RAB6-interacting golgin, from Saliceae (the sequence may be one domain of it).

Target sequence: MMMCIMDVKHVARRSSLGSLRRRRMCRQKRKNSERKLSRSIEKIRADMVEISEGQKRIRQGQMEVREKFEEISVEAAKLKEETSQICKQSAANQLRLDLMFEIVKARSEKDSAKDAFLTQKLRDLMAKQNMSKTQVV

Starting minibinder, 91 residues: MLEKIKKISEKLLKLLRDDDDDDDGDDFDVDALKKLRKLRKGFFRQIQQIQIDYMMEKLIEQYKKSGDDDETEELIEMIKEIKKENDNIIN

Structures and outcomes alike were computed, by comparing how a model rated each predicted interface, and nothing here was measured.

## Candidate 1: I82E

The first substitution was made in the starting design, at Ile82 in the binder's helix 3. This side chain lay against the target's Arg96 and Met126. The substitution put a charged glutamate in its place.

Mutant: I82E; predicted classification: affinity-reducing, by a large margin. The starting design stayed the running best. The model no longer placed the binder with confidence, so no new contacts can be read. A likely reason is that a charge was a poor replacement for a greasy side chain beside Met126, even with Arg96 close by.

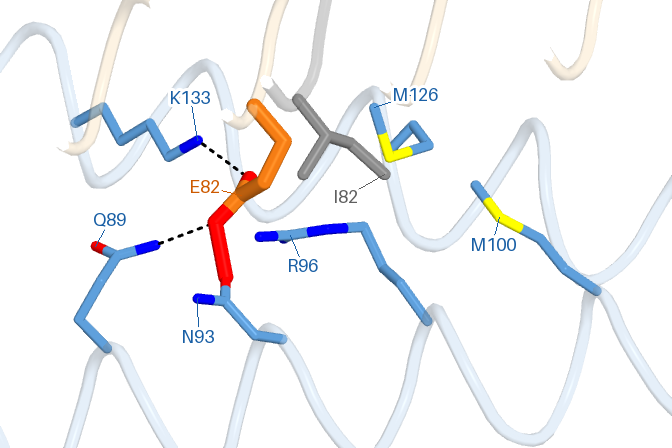
I82E on the binder, with the old side chain in gray, the new one in orange and target residues including Arg96 and Met126 in blue. Here and below, any dashes link polar atoms that lie close in one sampled model; the discussion ignores those that don't recur across predictions.

## Candidate 2: E71R

Glu71 sits near the start of the binder's helix 3. In the running best it formed a salt bridge with the target's Arg107, and its backbone hydrogen-bonded to the same residue. It also lay near the target's Asp115, a like charge. The substitution reversed its charge.

The way I see it, E71R is a non-event for predicted binding, and the starting design was kept. Arg71 now faced like charges in the target's Arg107 and Arg123, but it gained a salt bridge with Asp115 and a hydrogen bond to Thr119. Elsewhere, the binder's Tyr54 reached the target's Phe101, while Gln48 lost its hydrogen bond to Ser90. The new attractions probably offset the lost one, since this patch of the target carries both charges.

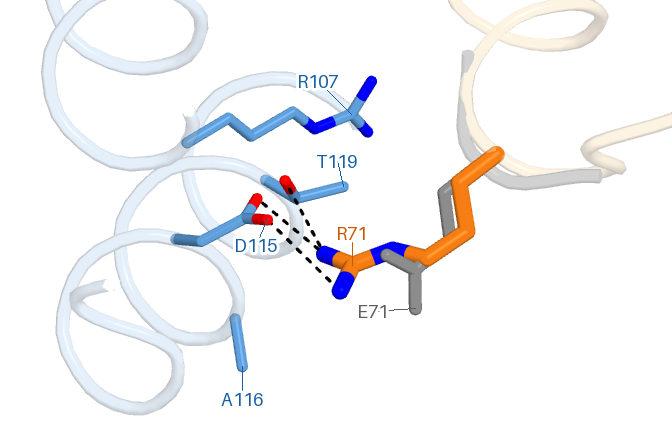
E71R on the binder, shown with the target's Arg107, Asp115, Ala116 and Thr119.

## Candidate 3: I82F

This candidate returned to Ile82 in the starting design, still resting on the target's Arg96 and Met126. Here the replacement was phenylalanine, which is also greasy but larger and aromatic.

Consequence of I82F: weakened binding, according to the prediction. The running best did not change. Confidence in the placement was lost again, leaving no contacts to compare. Polarity cannot be the cause this time; the extra bulk may have been hard to fit.

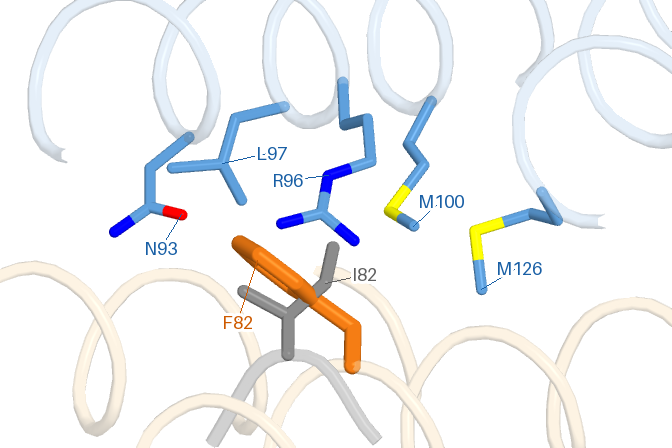
I82F on the binder, shown with target residues including Arg96, Met100 and Met126.

## Candidate 4: T72E

Thr72, next to Glu71 in the binder's helix 3, hydrogen-bonded to the target's Arg107. The substitution gave the starting design a longer, negatively charged side chain here.

What T72E does to predicted binding is weaken it, so the starting design remained the running best. The model gave no trustworthy placement. The contacts do not explain this: on charge alone, a glutamate should have suited Arg107.

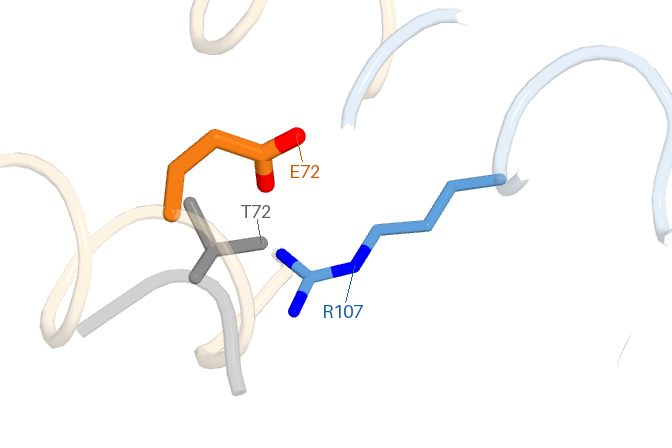
T72E on the binder, shown with the target's Arg107.

## Candidate 5: M78S

Met78, in the middle of the binder's helix 3, touched three target residues: Leu122, Arg123 and Met126. The substitution shortened it to a small, polar serine.

Mutant: M78S; predicted classification: affinity-reducing, and strongly so. The starting design was carried on unchanged. No confident placement remained to show what Ser78 might touch. The likely reason is the loss of a long, greasy side chain that had covered Leu122 and Met126, which a serine is too short and too polar to replace.

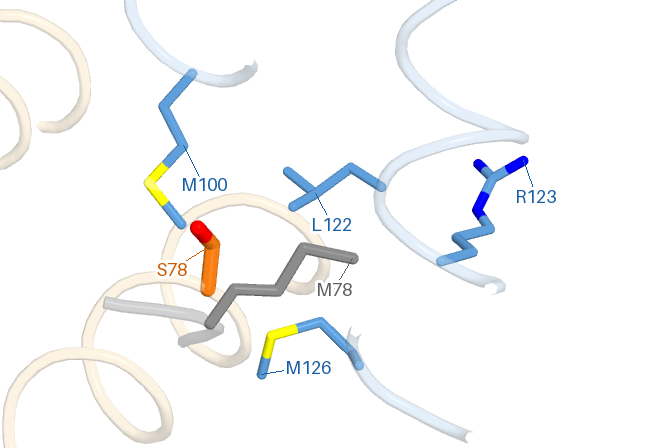
M78S on the binder, laid onto the earlier design's pose, with the target's Met100, Leu122, Arg123 and Met126.

## Candidate 6: L59R

Leu59 lies toward the end of the binder's helix 2. In the starting design it made only marginal contact with the target's Val104. The substitution replaced it with a long, positively charged arginine.

The way I see it, L59R is a loss for predicted binding, and a large one. The running best stayed as it was. The binder could not be placed reliably, so Arg59 has no contacts to report. Leu59 touched too little of the target for its lost contact to account for the drop; a charge in greasy surroundings is the likelier problem.

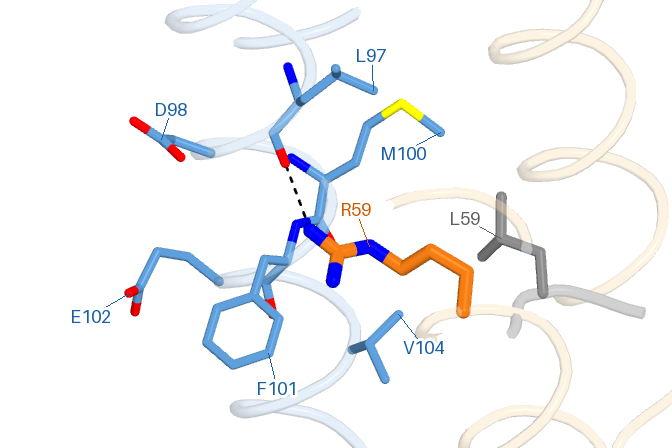
L59R on the binder, shown with target residues including Met100, Phe101 and Val104.

## Candidate 7: I89F

Ile89 sits in the loop after the binder's helix 3, where it rested on the target's Gln89. The substitution gave the starting design a larger, aromatic side chain at this position.

Consequence of I89F: strengthened binding, by a large predicted margin. I89F became the running best. Phe89 kept Gln89 and added the target's Gln85 and Ile86. Elsewhere, the binder's Phe28 gained contact with Ile72, and Glu85 a hydrogen bond to Gln89. Two hydrogen bonds were lost: that of Arg40 to the backbone of Leu79, and that of Glu71's backbone to Arg107. The wider reach of the aromatic ring probably helped.

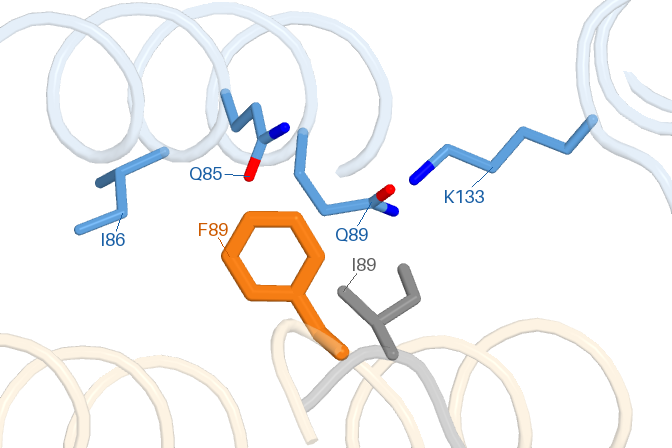
I89F on the binder, shown with the target's Gln85, Ile86, Gln89 and Lys133.

## Candidate 8: F44A

With Phe89 in place, the next substitution was at Phe44 in the binder's helix 2. Its ring covered the target's Ile86, Gln89 and Ser90. Alanine cut it back to a single methyl group.

What F44A does to predicted binding is weaken it, and the I89F design stayed in front. Ala44 still met Ile86 but no longer reached Gln89 or Ser90. The binder's Glu85 also lost its hydrogen bond to Gln89. The simplest inference is that alanine was too small to cover this patch.

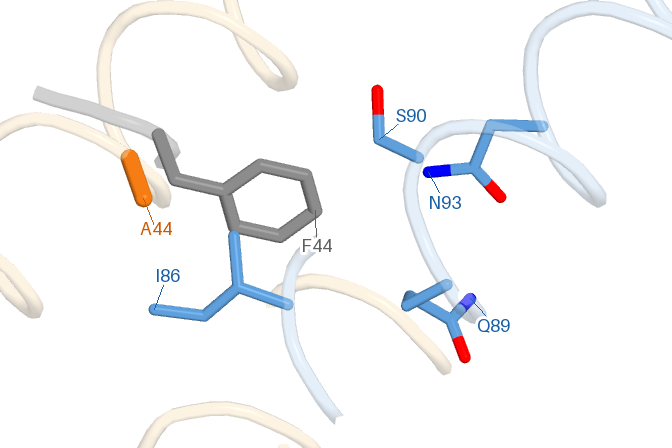
F44A on the binder, shown with the target's Ile86, Gln89, Ser90 and Asn93.

## Candidate 9: E71P

Glu71 was tested again, now in the I89F design. It still paired with the target's Arg107 and lay near the like charge of Asp115. Proline removed the charge altogether.

Mutant: E71P; predicted classification: affinity-neutral. The running best was kept. The salt bridge was gone, but the backbone at Pro71 hydrogen-bonded to Arg107. That contact may have made up for part of the loss. Together with E71R, this suggests that the original salt bridge was not essential.

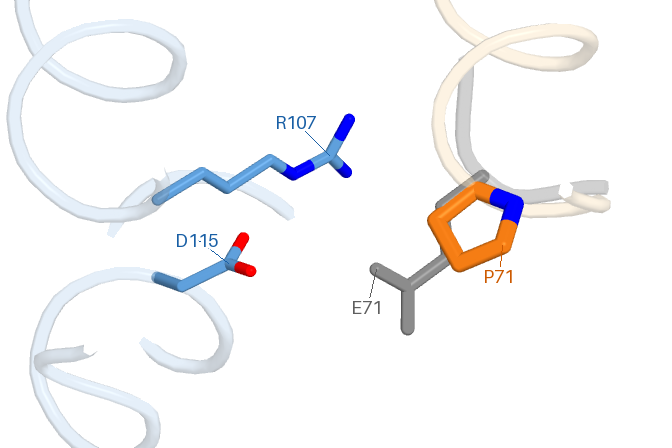
E71P on the binder, shown with the target's Arg107 and Asp115.

## Candidate 10: I82L

In the I89F design, Ile82 still lay against the target's Arg96 and Met126. Leucine has the same number of atoms and the same greasy character, with its branch point one carbon further out.

The way I see it, I82L is a loss for predicted binding, and a large one for so small a change. The I89F design stayed the running best. No confident placement was left, and the contacts do not explain the result. Sensitivity to side-chain shape is possible, but unproven.

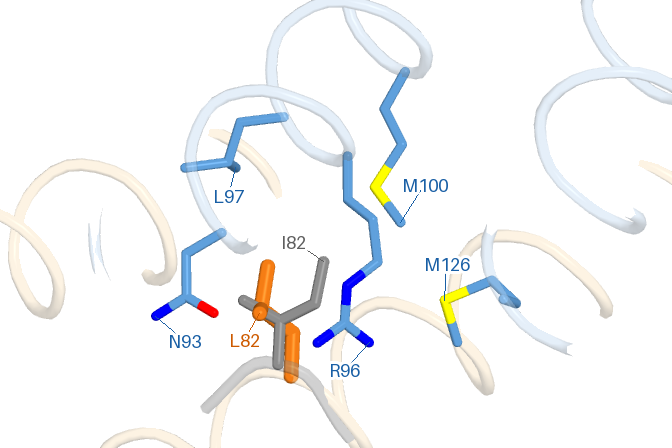
I82L on the binder, shown with target residues including Arg96, Leu97 and Met126.

## Candidate 11: I82Y

The same isoleucine, with the same two target neighbors, was next replaced by tyrosine, an aromatic side chain with a polar hydroxyl group.

Consequence of I82Y: weakened binding, with a large predicted drop. The running best was unchanged. Again the model did not settle on a placement. Tyrosine's size may have been a poor fit, as with phenylalanine, though the leucine result shows that bulk cannot be the whole story.

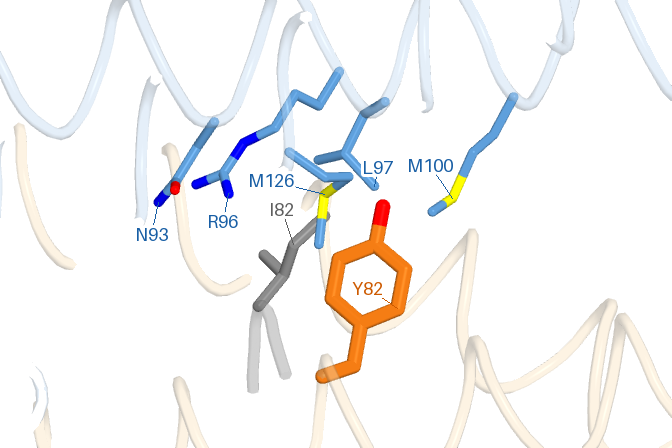
I82Y on the binder, laid onto the earlier design's pose, with target residues including Arg96, Met100 and Met126.

## Candidate 12: L33A

Leu33, early in the binder's helix 2, lay against the target's Glu75. The substitution trimmed it to alanine in the I89F design.

What L33A does to predicted binding is weaken it, and the I89F design was retained. Ala33 kept only a trace of the contact with Glu75, and the binder's Arg40 lost its contact with Thr83. The shorter side chain probably left the target less well covered here.

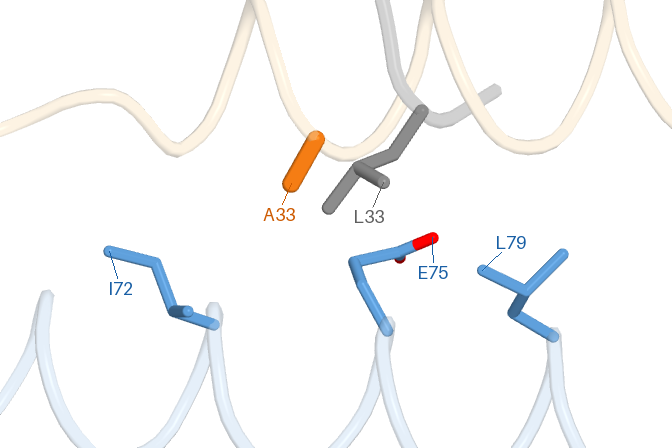
L33A on the binder, shown with the target's Ile72, Glu75 and Leu79.

## Candidate 13: Q48W

Gln48, in the binder's helix 2, hydrogen-bonded to the target's Asn93 in the I89F design. Tryptophan replaced this polar side chain with a large aromatic one that can still form a hydrogen bond.

Mutant: Q48W; predicted classification: affinity-enhancing. Q48W joined I89F in the new running best. Trp48 covered the target's Ile86, Gln89 and Ser90, and hydrogen-bonded to Ser90. Elsewhere, hydrogen bonds appeared from Arg40 to the backbone of Leu79, from Glu85 to Gln129 and from Asn86 to Gln89. Broad contact combined with a hydrogen bond probably suited this mixed surface.

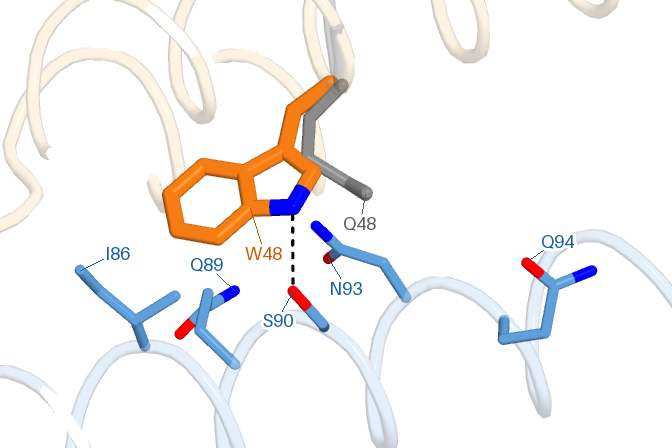
Q48W on the binder, shown with target residues including Ile86, Gln89, Ser90 and Asn93.

## Candidate 14: W48L

Position 48 was changed again, starting from the new tryptophan and its contacts with the target's Ile86, Gln89 and Ser90. Leucine is greasy but smaller, and its side chain cannot hydrogen-bond.

The way I see it, W48L is a loss for predicted binding, and a large one. The design with Trp48 and Phe89 was kept. Leu48 only grazed Asn93. The binder's Phe44 picked up Gln89 and Ser90, and Gln51 picked up Leu97, but Arg40 lost its hydrogen bond to the backbone of Leu79. Leucine probably offered too little surface and no polar partner for Ser90.

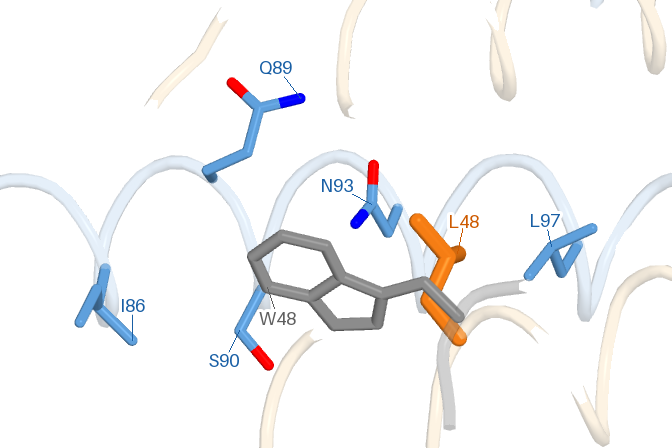
W48L on the binder, shown with target residues including Ile86, Gln89, Ser90 and Asn93.

## Candidate 15: R40F

Arg40, in the binder's helix 2, lay against the target's Leu79, hydrogen-bonded to that residue's backbone and also hydrogen-bonded to Thr83. Phenylalanine offered an aromatic ring without charge or hydrogen bonds.

Consequence of R40F: weakened binding, in the model's estimate. The running best stood. Phe40 met Thr83 and Ile86, but the whole pose shifted. The binder's Leu2 and Leu13 gained contacts, while Trp48 lost Ile86 and Glu85 lost Gln129. The missing hydrogen bonds are a plausible cause, though the shift makes this uncertain.

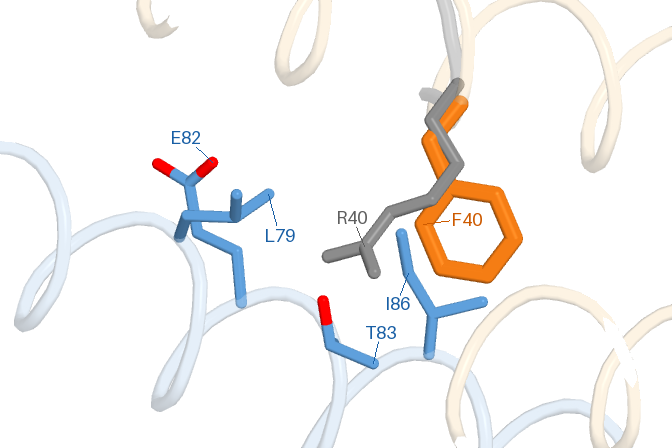
R40F on the binder, shown with the target's Leu79, Glu82, Thr83 and Ile86.

## Candidate 16: L59F

Leu59 was revisited in the design with Trp48 and Phe89, where it only skimmed the target's Met100 and Val104. Phenylalanine kept the position greasy and made it larger.

What L59F does to predicted binding is leave it as is, so the running best was not replaced. Phe59 made fuller contact with Met100 and Val104. The binder's Gln51 also gained Leu97, and Ile82 gained Met100. Against that, Glu85 lost its hydrogen bond to Gln129 and Asn86 its contact with Gln89. These losses may have cancelled the gains.

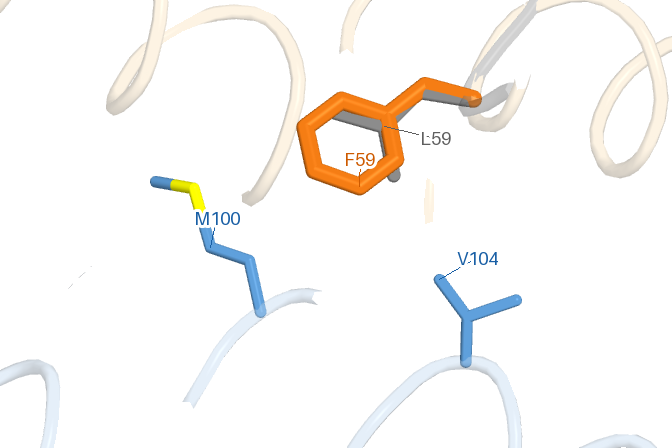
L59F on the binder, shown with the target's Met100 and Val104.

## The overall best

The best design carried I89F and Q48W together, and was predicted to bind far better than the starting design.

Final sequence: MLEKIKKISEKLLKLLRDDDDDDDGDDFDVDALKKLRKLRKGFFRQIWQIQIDYMMEKLIEQYKKSGDDDETEELIEMIKEIKKENDNFIN

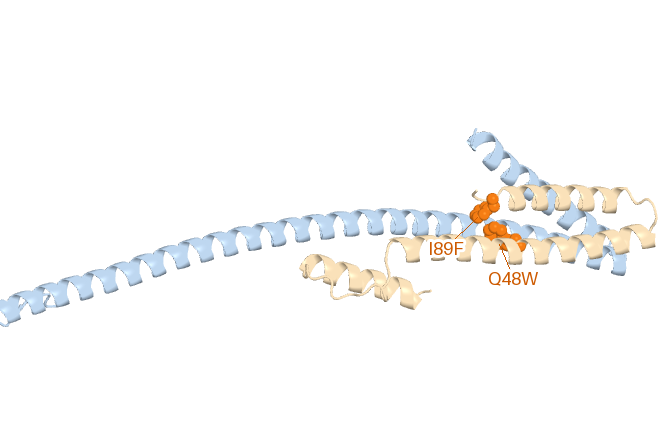
The whole final complex, with the target in pale blue, the binder in pale orange and the side chains that differ from the start as orange spheres.

## What this target wants from a binder

The predictions favor broad aromatic side chains over the target's Gln85 to Ser90 stretch. Phe89 and Trp48 each improved the design there, and Phe44 was worth keeping over alanine. At position 48, size and hydrogen bonding arrived together, so their shares cannot be separated; leucine, with less of both, did badly.

Around the target's Met126, they favor Met78 over serine and Ile82 over everything tried. Glutamate, phenylalanine, leucine and tyrosine all failed at position 82, for reasons the contacts do not fully reveal. Position 59, near Met100 and Val104, accepted leucine or phenylalanine but not arginine.

At the other end, Leu33 was favored over alanine beside Glu75, and Arg40 over phenylalanine beside Leu79 and Thr83. Near Arg107, position 71 tolerated glutamate, arginine and proline, while Thr72 was better left alone than made acidic.

The things to avoid are charges at greasy contacts, trimming side chains that cover the target, and assuming that a similar residue will be a safe swap.